# Mutating a helical minibinder against a bacterial UBP-type domain

The binding site on this bacterial UBP-type domain-containing protein posed a problem of mixed chemistry. Its strands and loops placed tryptophans and valines beside charges of both signs, so a binder had to cover nonpolar surface while accommodating polar neighbours.

Target sequence: MAQECAHLDQIRITDTDKHVCEDCVKTGSSWVHLRLCLSCGHVGCCDSSPNRHASKHFITSGHPLVRSIEAGESWVWCYVDRVVAGELAE

Starting binder, 87 residues: SEIIKEVEKLLDEMHKELKAAKAATAKASPEEKKKAEKKVLEKWAKKMVKPLAGMSQKTISSLMAEKGFTSDQIPQFIAPVQKLLNS

Predicted complex (target, then binder):
Amino acid sequence: MAQECAHLDQIRITDTDKHVCEDCVKTGSSWVHLRLCLSCGHVGCCDSSPNRHASKHFITSGHPLVRSIEAGESWVWCYVDRVVAGELAE
Amino acid sequence: SEIIKEVEKLLDEMHKELKAAKAATAKASPEEKKKAEKKVLEKWAKKMVKPLAGMSQKTISSLMAEKGFTSDQIPQFIAPVQKLLNS
Repeated sequence: MAQECAHLDQIRITDTDKHVCEDCVKTGSSWVHLRLCLSCGHVGCCDSSPNRHASKHFITSGHPLVRSIEAGESWVWCYVDRVVAGELAE
Repeated sequence: SEIIKEVEKLLDEMHKELKAAKAATAKASPEEKKKAEKKVLEKWAKKMVKPLAGMSQKTISSLMAEKGFTSDQIPQFIAPVQKLLNS
């Protein structure tokens, strides 16, 4: 309640069966962690990865929310409000 | 305030350690890179839970952004801190 994100109503997609960064596979690049855009379902690589496609997707789309899809992680991050906005099962 | 200055100093040290871990694993497998980064983040979450108690998530995130932490690194630190504060 205390750290509510103002953008939770923009969540449209909460899970994916994708397990690659689709942009990285086009160039044969590697990634470290994968993030799922909760507005449109884009799966991009994390900022520890060479290409940082998840953050680039935020910059170009304005979609505020990502979740981690790494095993054992459940957090949702809001780029705009800069908070962990919640958790999603699985 | 004195608490904010302490947190800023600790964040600088954590950031240096994250950069060192990235450099040390530059040629490692993706799984080894993940493990090294997680180890640093978990270590610092435990070290910082006391000085961060009572600080809002927005304040912590803003301080981290000002220090140059990436948007992806911030939630990877904040989430384990929240779990420790709630346990």

All structures and effects reported here are unverified predictions from a structural model, not measurements. A script chose the binder mutations, and each design was compared with the parent sequence, meaning the best one up to that point.

## 1. K33R/S71I

Binder Lys33 grazed target Val32, while Ser71 lay against target Tyr79 and hydrogen-bonded through its backbone to Asp47 and Trp77. Predicted affinity decreased. Arg33 remained peripheral, and Ile71 exchanged the Trp77 bond for packing. A branched side chain may fit poorly there, although neither mutation was isolated.

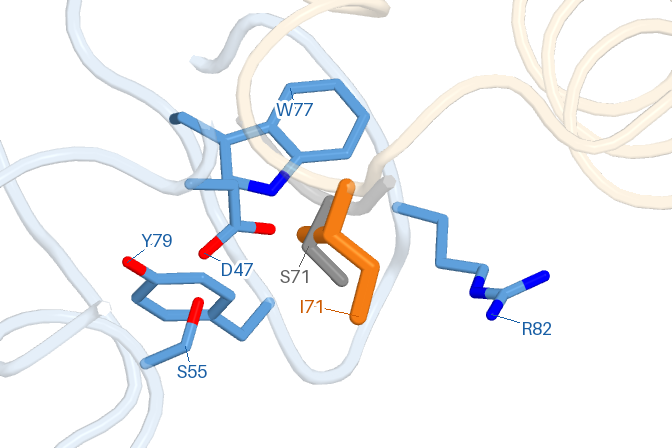
S71I with target Asp47, Trp77 and Tyr79; close-ups show the old side chain in gray, the new one in orange and target residues in blue. These views use one predicted model apiece and draw its polar contacts as dashes; the text follows the consensus of the predictions, so the two can differ.

## 2. P30M/T70K

Binder Pro30 brushed target Trp31 and Val32, and loop residue Thr70 rested on target Asp47. The pair was expected to hurt. Met30 packed more closely and Lys70 bonded to the Asp47 backbone, but the lysine also approached target Arg52. Repulsion, together with lost packing between binder Ser71 and target Tyr79, may have outweighed the gains.

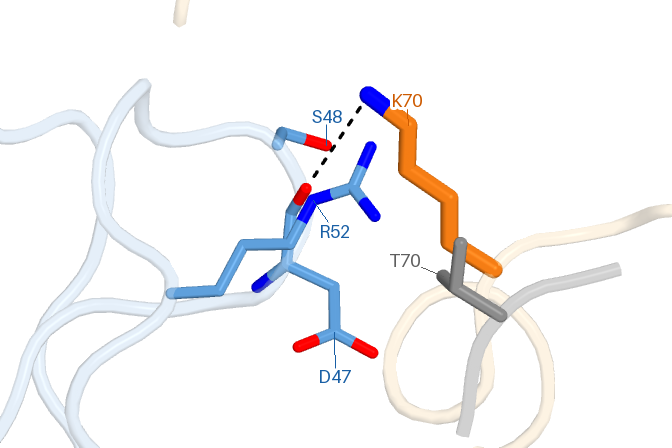
T70K with target Asp47, Ser48 and Arg52.

## 3. P75A/Q82L

In binder helix 4, Pro75 sat on target Trp75 and Trp77, while Gln82 hardly reached target Val84. Computed binding went up, and this design became the parent sequence. Ala75 kept both tryptophan contacts, Leu82 packed against Val84, and binder Ser71 gained packing on Trp77. Either alanine's helix preference or leucine's nonpolar contact could have contributed.

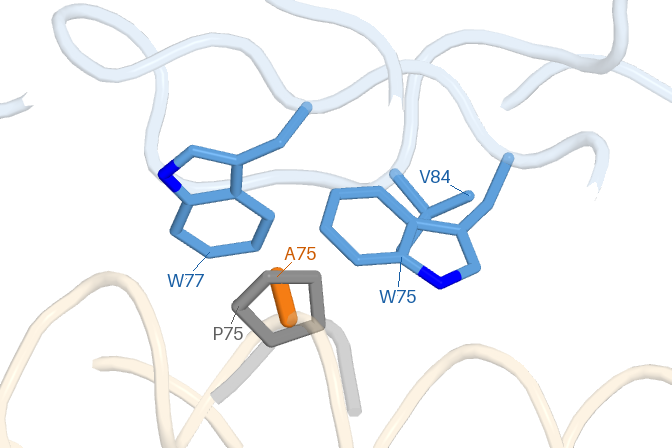
P75A with target Trp75, Trp77 and Val84.

## 4. Q57H/S71A

Gln57, in binder helix 3, touched target Gln3, Val83 and Val84 and hydrogen-bonded to the Val84 backbone. Binder Ser71 lay against target Trp77 and Tyr79. The mutations were expected to reduce affinity. Ala71 preserved its packing, but His57 retained only Val83, and binder Ser61 lost packing on target Arg82. The missing glutamine hydrogen bond was a plausible cause.

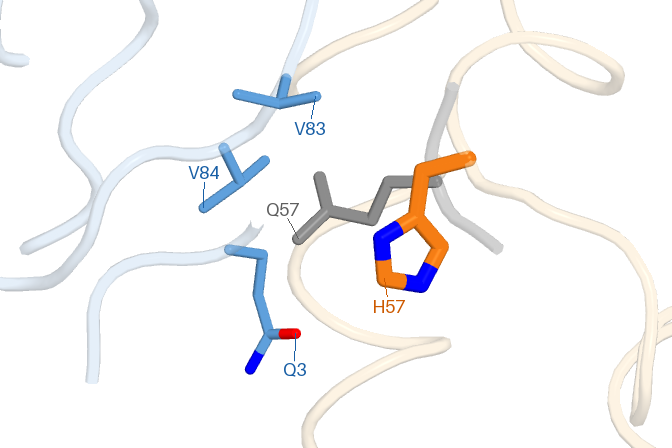
Q57H with target Gln3, Val83 and Val84.

## 5. I78K/L82K

Binder Ile78 and Leu82 both covered target Val84. Replacing them was predicted to be severely damaging, and the model found no reliable binding arrangement. Placing charges on this nonpolar patch probably carried a high desolvation cost.

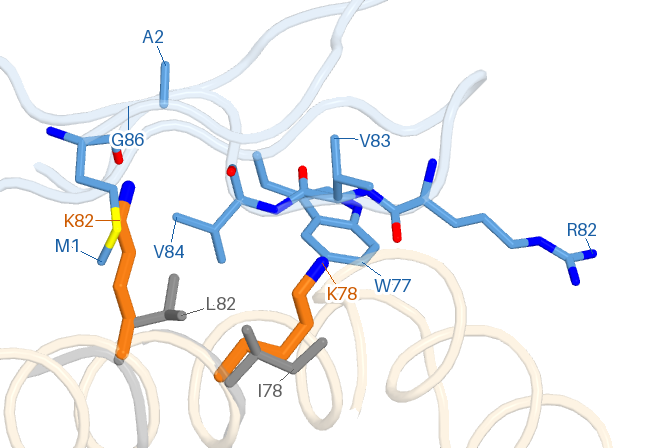
I78K/L82K overlaid on the parent's pose, with target Met1, Trp77 and Val84.

## 6. A65K/N86L

Ala65, in binder helix 3, skimmed target Arg82, while Asn86 had no persistent partner. Predicted affinity fell. Lys65 pressed against Arg82, suggesting repulsion between like charges, and Leu86 found nothing to cover.

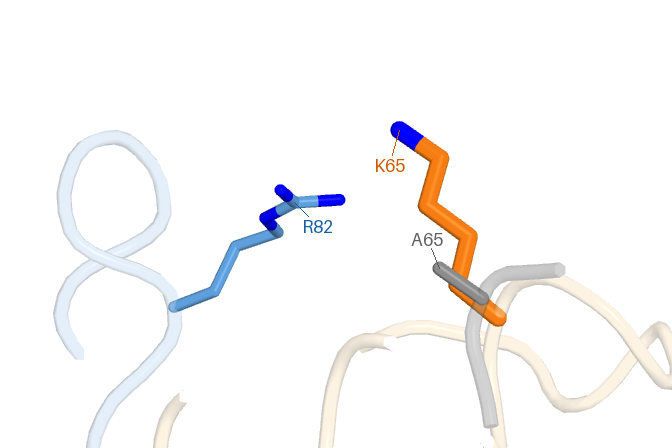
A65K with target Arg82.

## 7. I78N

Binder Ile78, which packed on target Val84, was changed alone. Computed binding went down. Asn78 scarcely reached the valine, and binder Lys33 lost its packing on target Val32. The result suggested that position 78 needed nonpolar bulk.

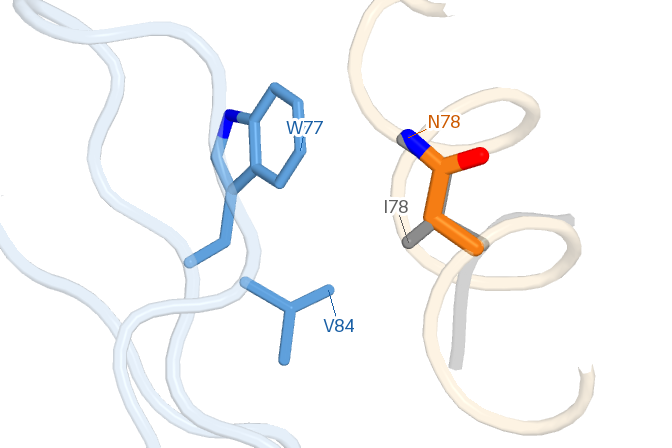
I78N with target Trp77 and Val84.

## 8. E37H/D72K

Glu37, in binder helix 2, hydrogen-bonded to target Ser48. Asp72, in helix 4, formed a salt bridge with target Arg35 and contacted Cys46 and Asp47. The pair was expected to hurt greatly, and no dependable complex emerged. Charge reversal beside Arg35 was a likely cause, though the histidine may have contributed.

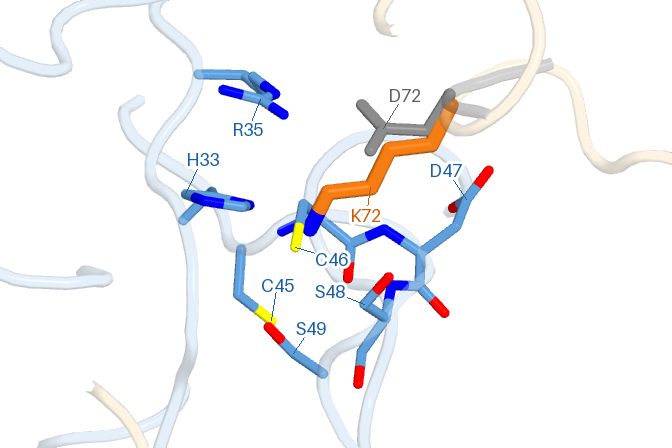
D72K overlaid on the parent's pose, with target Arg35, Cys46 and Asp47.

## 9. A75R/N86L

Binder Ala75 nestled against target Trp75 and Trp77, whereas Asn86 lacked a lasting contact. Predicted affinity decreased sharply, and the binder could not be placed with confidence. Arginine was probably too large for a spot that had accommodated proline and alanine.

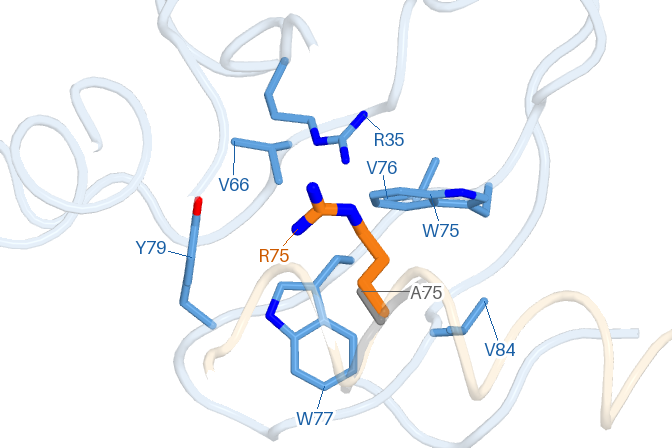
A75R overlaid on the parent's pose, with target Arg35, Trp75 and Trp77.

## 10. S71I/D72Y

Binder Ser71 contacted target Trp77 and Tyr79, and Asp72 paired with target Arg35. These mutations were predicted to be highly damaging. Ile71 kept the aromatic contacts, but Tyr72 merely grazed its neighbours. Binder Lys34 also lost its bonds to target Val32 and Glu70, suggesting that removing the Arg35 salt bridge unsettled the wider interface.

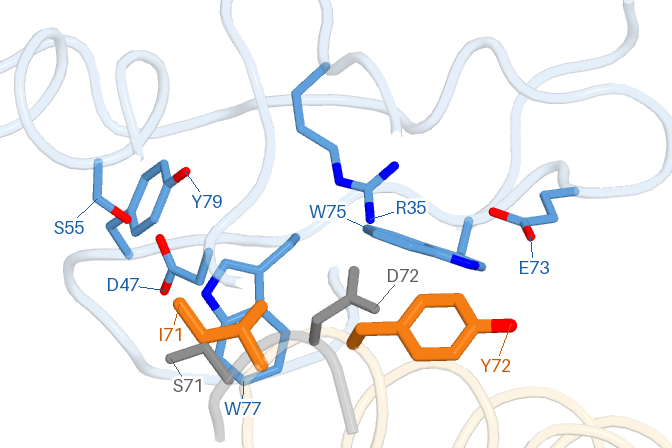
S71I/D72Y with the parent binder overlaid on the new pose, showing target Arg35, Asp47, Trp77 and Tyr79.

## 11. T70N/I74Q

Binder Thr70 touched and hydrogen-bonded to target Asp47, and Ile74 leaned on target Trp77. The pair was expected to enhance affinity and was carried forward. Asn70 and Gln74 kept the same packing partners, although the hydrogen bond disappeared. Binder Ile78 gained contact with Trp77, so helix 4 may have seated better.

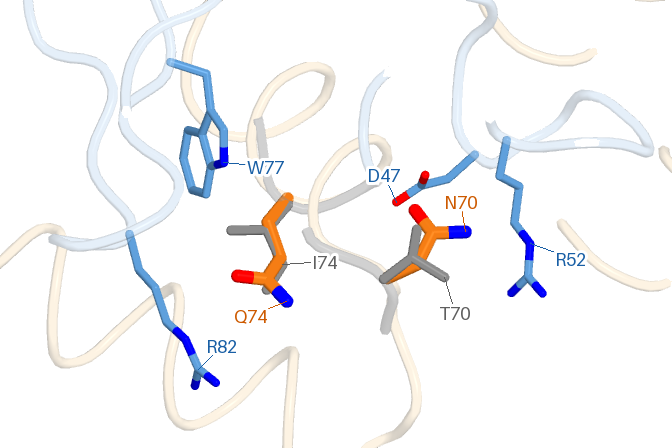
T70N/I74Q with target Asp47, Arg52, Trp77 and Arg82.

## 12. K22Y/K58R

Lys22, in binder helix 1, had no stable partner, while Lys58, in helix 3, lay on target Val83. Predicted affinity increased, and both mutations were retained. Tyr22 hydrogen-bonded to target Ser48, plausibly drawing helix 1 into the interface. Arg58 sat near the like charge of target Arg82, so its contacts here did not explain the gain.

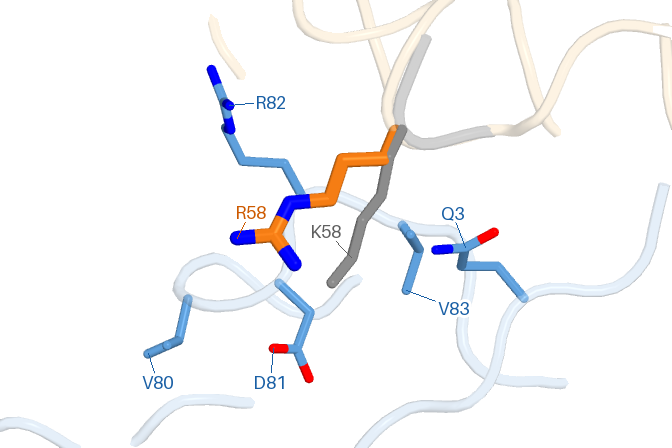
K58R with target Asp81, Arg82 and Val83.

## 13. A75R/Q76E

Binder Ala75 contacted target Trp75 and Trp77, and Gln76 hydrogen-bonded to target His33. Computed binding dropped steeply. Arg75 still touched the tryptophans but approached target Arg35, while Glu76 lost the histidine. Binder Tyr22 and Lys34 also let go of target Ser48 and Val32, respectively. As in design 9, arginine's size and charge appeared ill-suited.

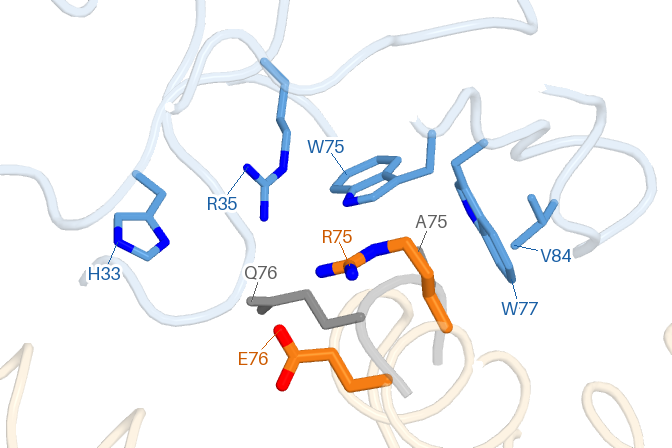
A75R/Q76E with target His33, Arg35, Trp75 and Trp77.

## 14. Q74Y

Binder Gln74 rested on target Trp77. Tyrosine in its place was expected to hurt. It kept that contact, but binder Tyr22 and Glu37 lost their hydrogen bonds to target Ser48, and binder Ser61 its packing on target Arg82. The ring may have shifted the binder, a cost that new bonds from binder Asn70 and Ser71 did not repay.

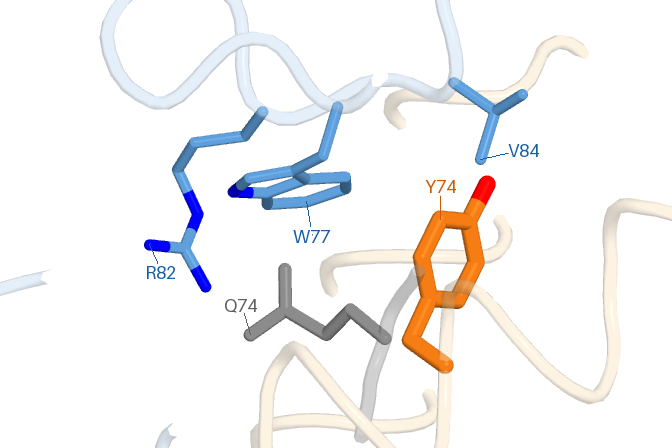
Q74Y with target Trp77, Arg82 and Val84.

## 15. M55I

Met55, in a binder loop, only brushed target Met1. The mutation was predicted to be tolerated, with essentially no change, and the parent sequence stayed. Ile55 made no lasting contact, consistent with a peripheral position.

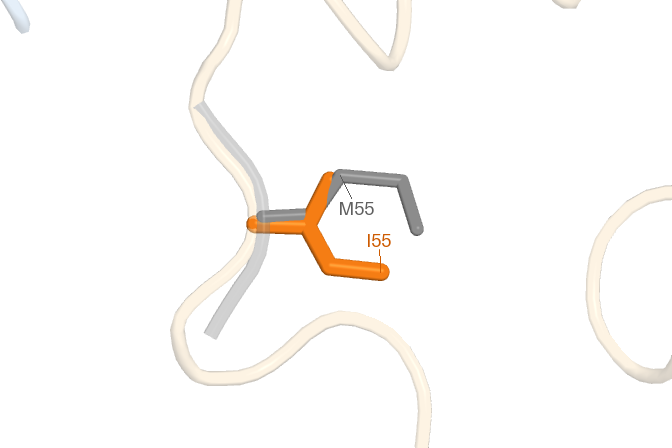
M55I, with no target residue near enough to draw.

## 16. R58Q/L82M

Binder Arg58 lay near target Arg82, and Leu82 covered target Met1 and Val84. Predicted affinity decreased. Gln58 escaped the like charge and touched target Val83, but Met82 held neither of leucine's partners, and binder Gln57 lost target Met1. The lost nonpolar packing may have mattered more than any relief from repulsion.

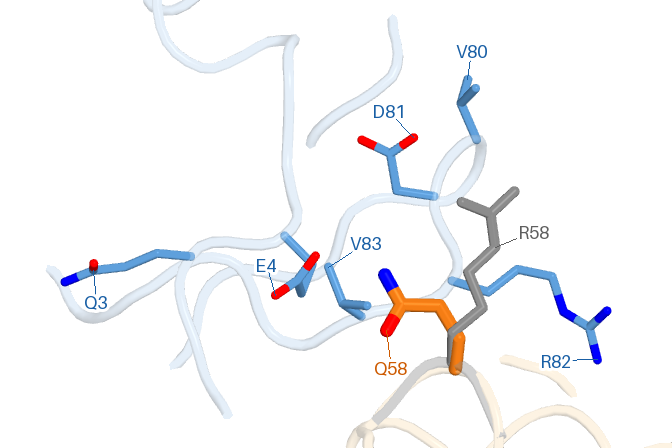
R58Q with target Glu4, Asp81, Arg82 and Val83.

## 17. K33I

In this parent sequence, Lys33 of binder helix 2 packed against target Val32. The single mutation was expected to help, and it was kept. Ile33 had the same partner, so the benefit probably came from matching valine with an uncharged, nonpolar side chain.

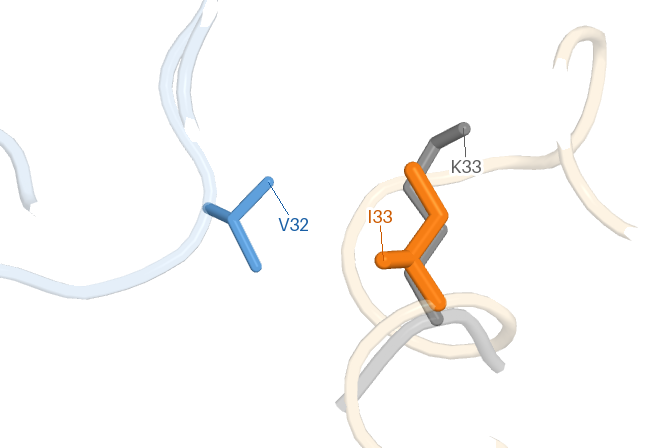
K33I with target Val32.

## 18. Y22W/D72S

Binder Tyr22 touched and hydrogen-bonded to target Ser48, while Asp72 bridged to target Arg35. The pair was expected to reduce affinity greatly, and its binding geometry was uncertain. Tryptophan lacked the hydroxyl and serine the charge, so either loss could have been responsible.

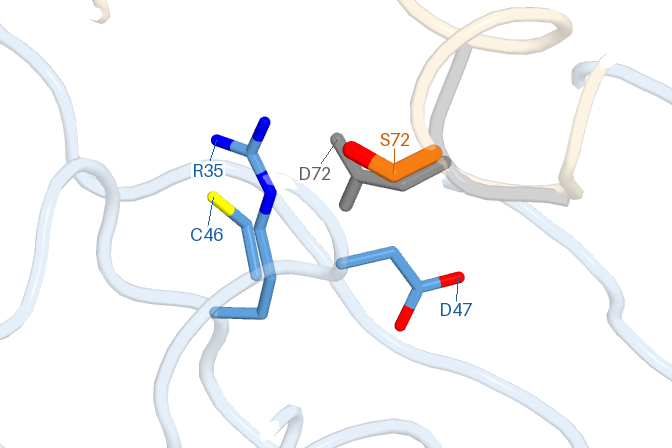
D72S overlaid on the parent's pose, with target Arg35, Cys46 and Asp47.

## 19. K34I/L82F

Binder Lys34 packed on target Val32 and His33, bonded to the Val32 backbone and formed a salt bridge with Glu70. Binder Leu82 covered target Met1 and Val84. Computed binding went down markedly. Ile34 kept the packing but could not make the polar bonds, and Phe82 found no steady partner. Both losses probably contributed.

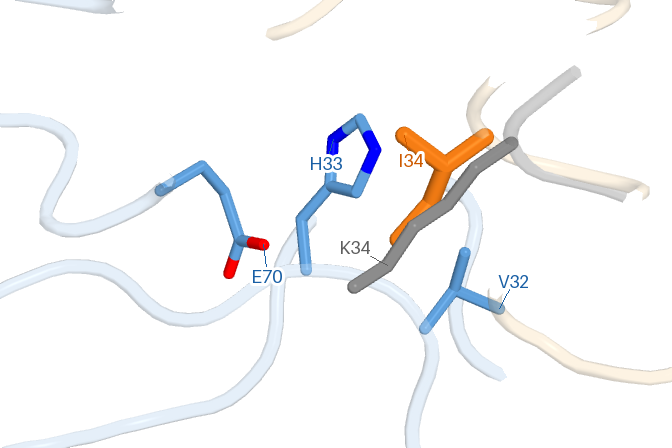
K34I with target Val32, His33 and Glu70.

## The best design

Design 17 was the best overall, combining K22Y/K33I/K58R/T70N/I74Q/P75A/Q82L. Its predicted affinity was far higher than that of the starting binder, and its interface was modelled with confidence.

Final sequence: SEIIKEVEKLLDEMHKELKAAYAATAKASPEEIKKAEKKVLEKWAKKMVKPLAGMSQRTISSLMAEKGFNSDQQAQFIAPVLKLLNS

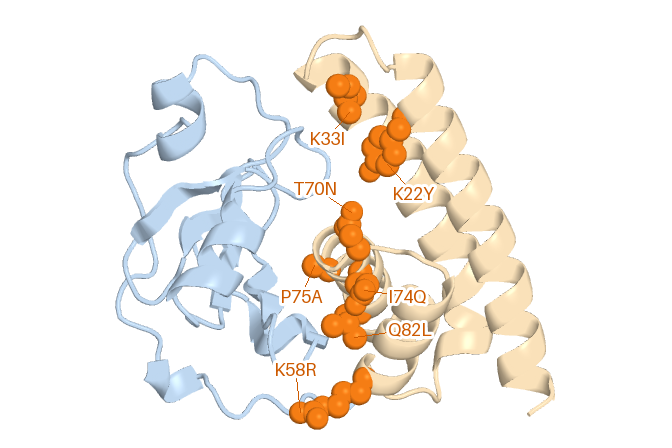
The final complex, with the target in pale blue, the binder in pale orange and side chains that differ from the start as orange spheres.

## What this target wants from a binder

The predictions favored a close nonpolar fit along binder helix 4: a small residue at 75 against target Trp75 and Trp77, isoleucine at 78 against Trp77 and Val84, and leucine at 82 against Met1 and Val84. Binder position 74 did better with glutamine than tyrosine, and isoleucine at 33 suited target Val32.

They also favored keeping the surrounding polar contacts. Binder Asp72 paired with target Arg35, and every design replacing it fared far worse, though always alongside another mutation. Binder Lys34 paired with target Glu70, Gln57 bonded to the target Val84 backbone, and Tyr22 and Glu37 engaged target Ser48. In the final model, binder Arg58 also formed a salt bridge with target Asp81.

The predictions argued against lysine at binder positions 65, 70 and 72 and arginine at 75, all near target arginines, and against polar residues at 78. Designs replacing binder Ser71 or Leu82 also did worse. Because most mutations came in pairs, the clearest evidence concerned positions 33, 74 and 78, which were changed alone.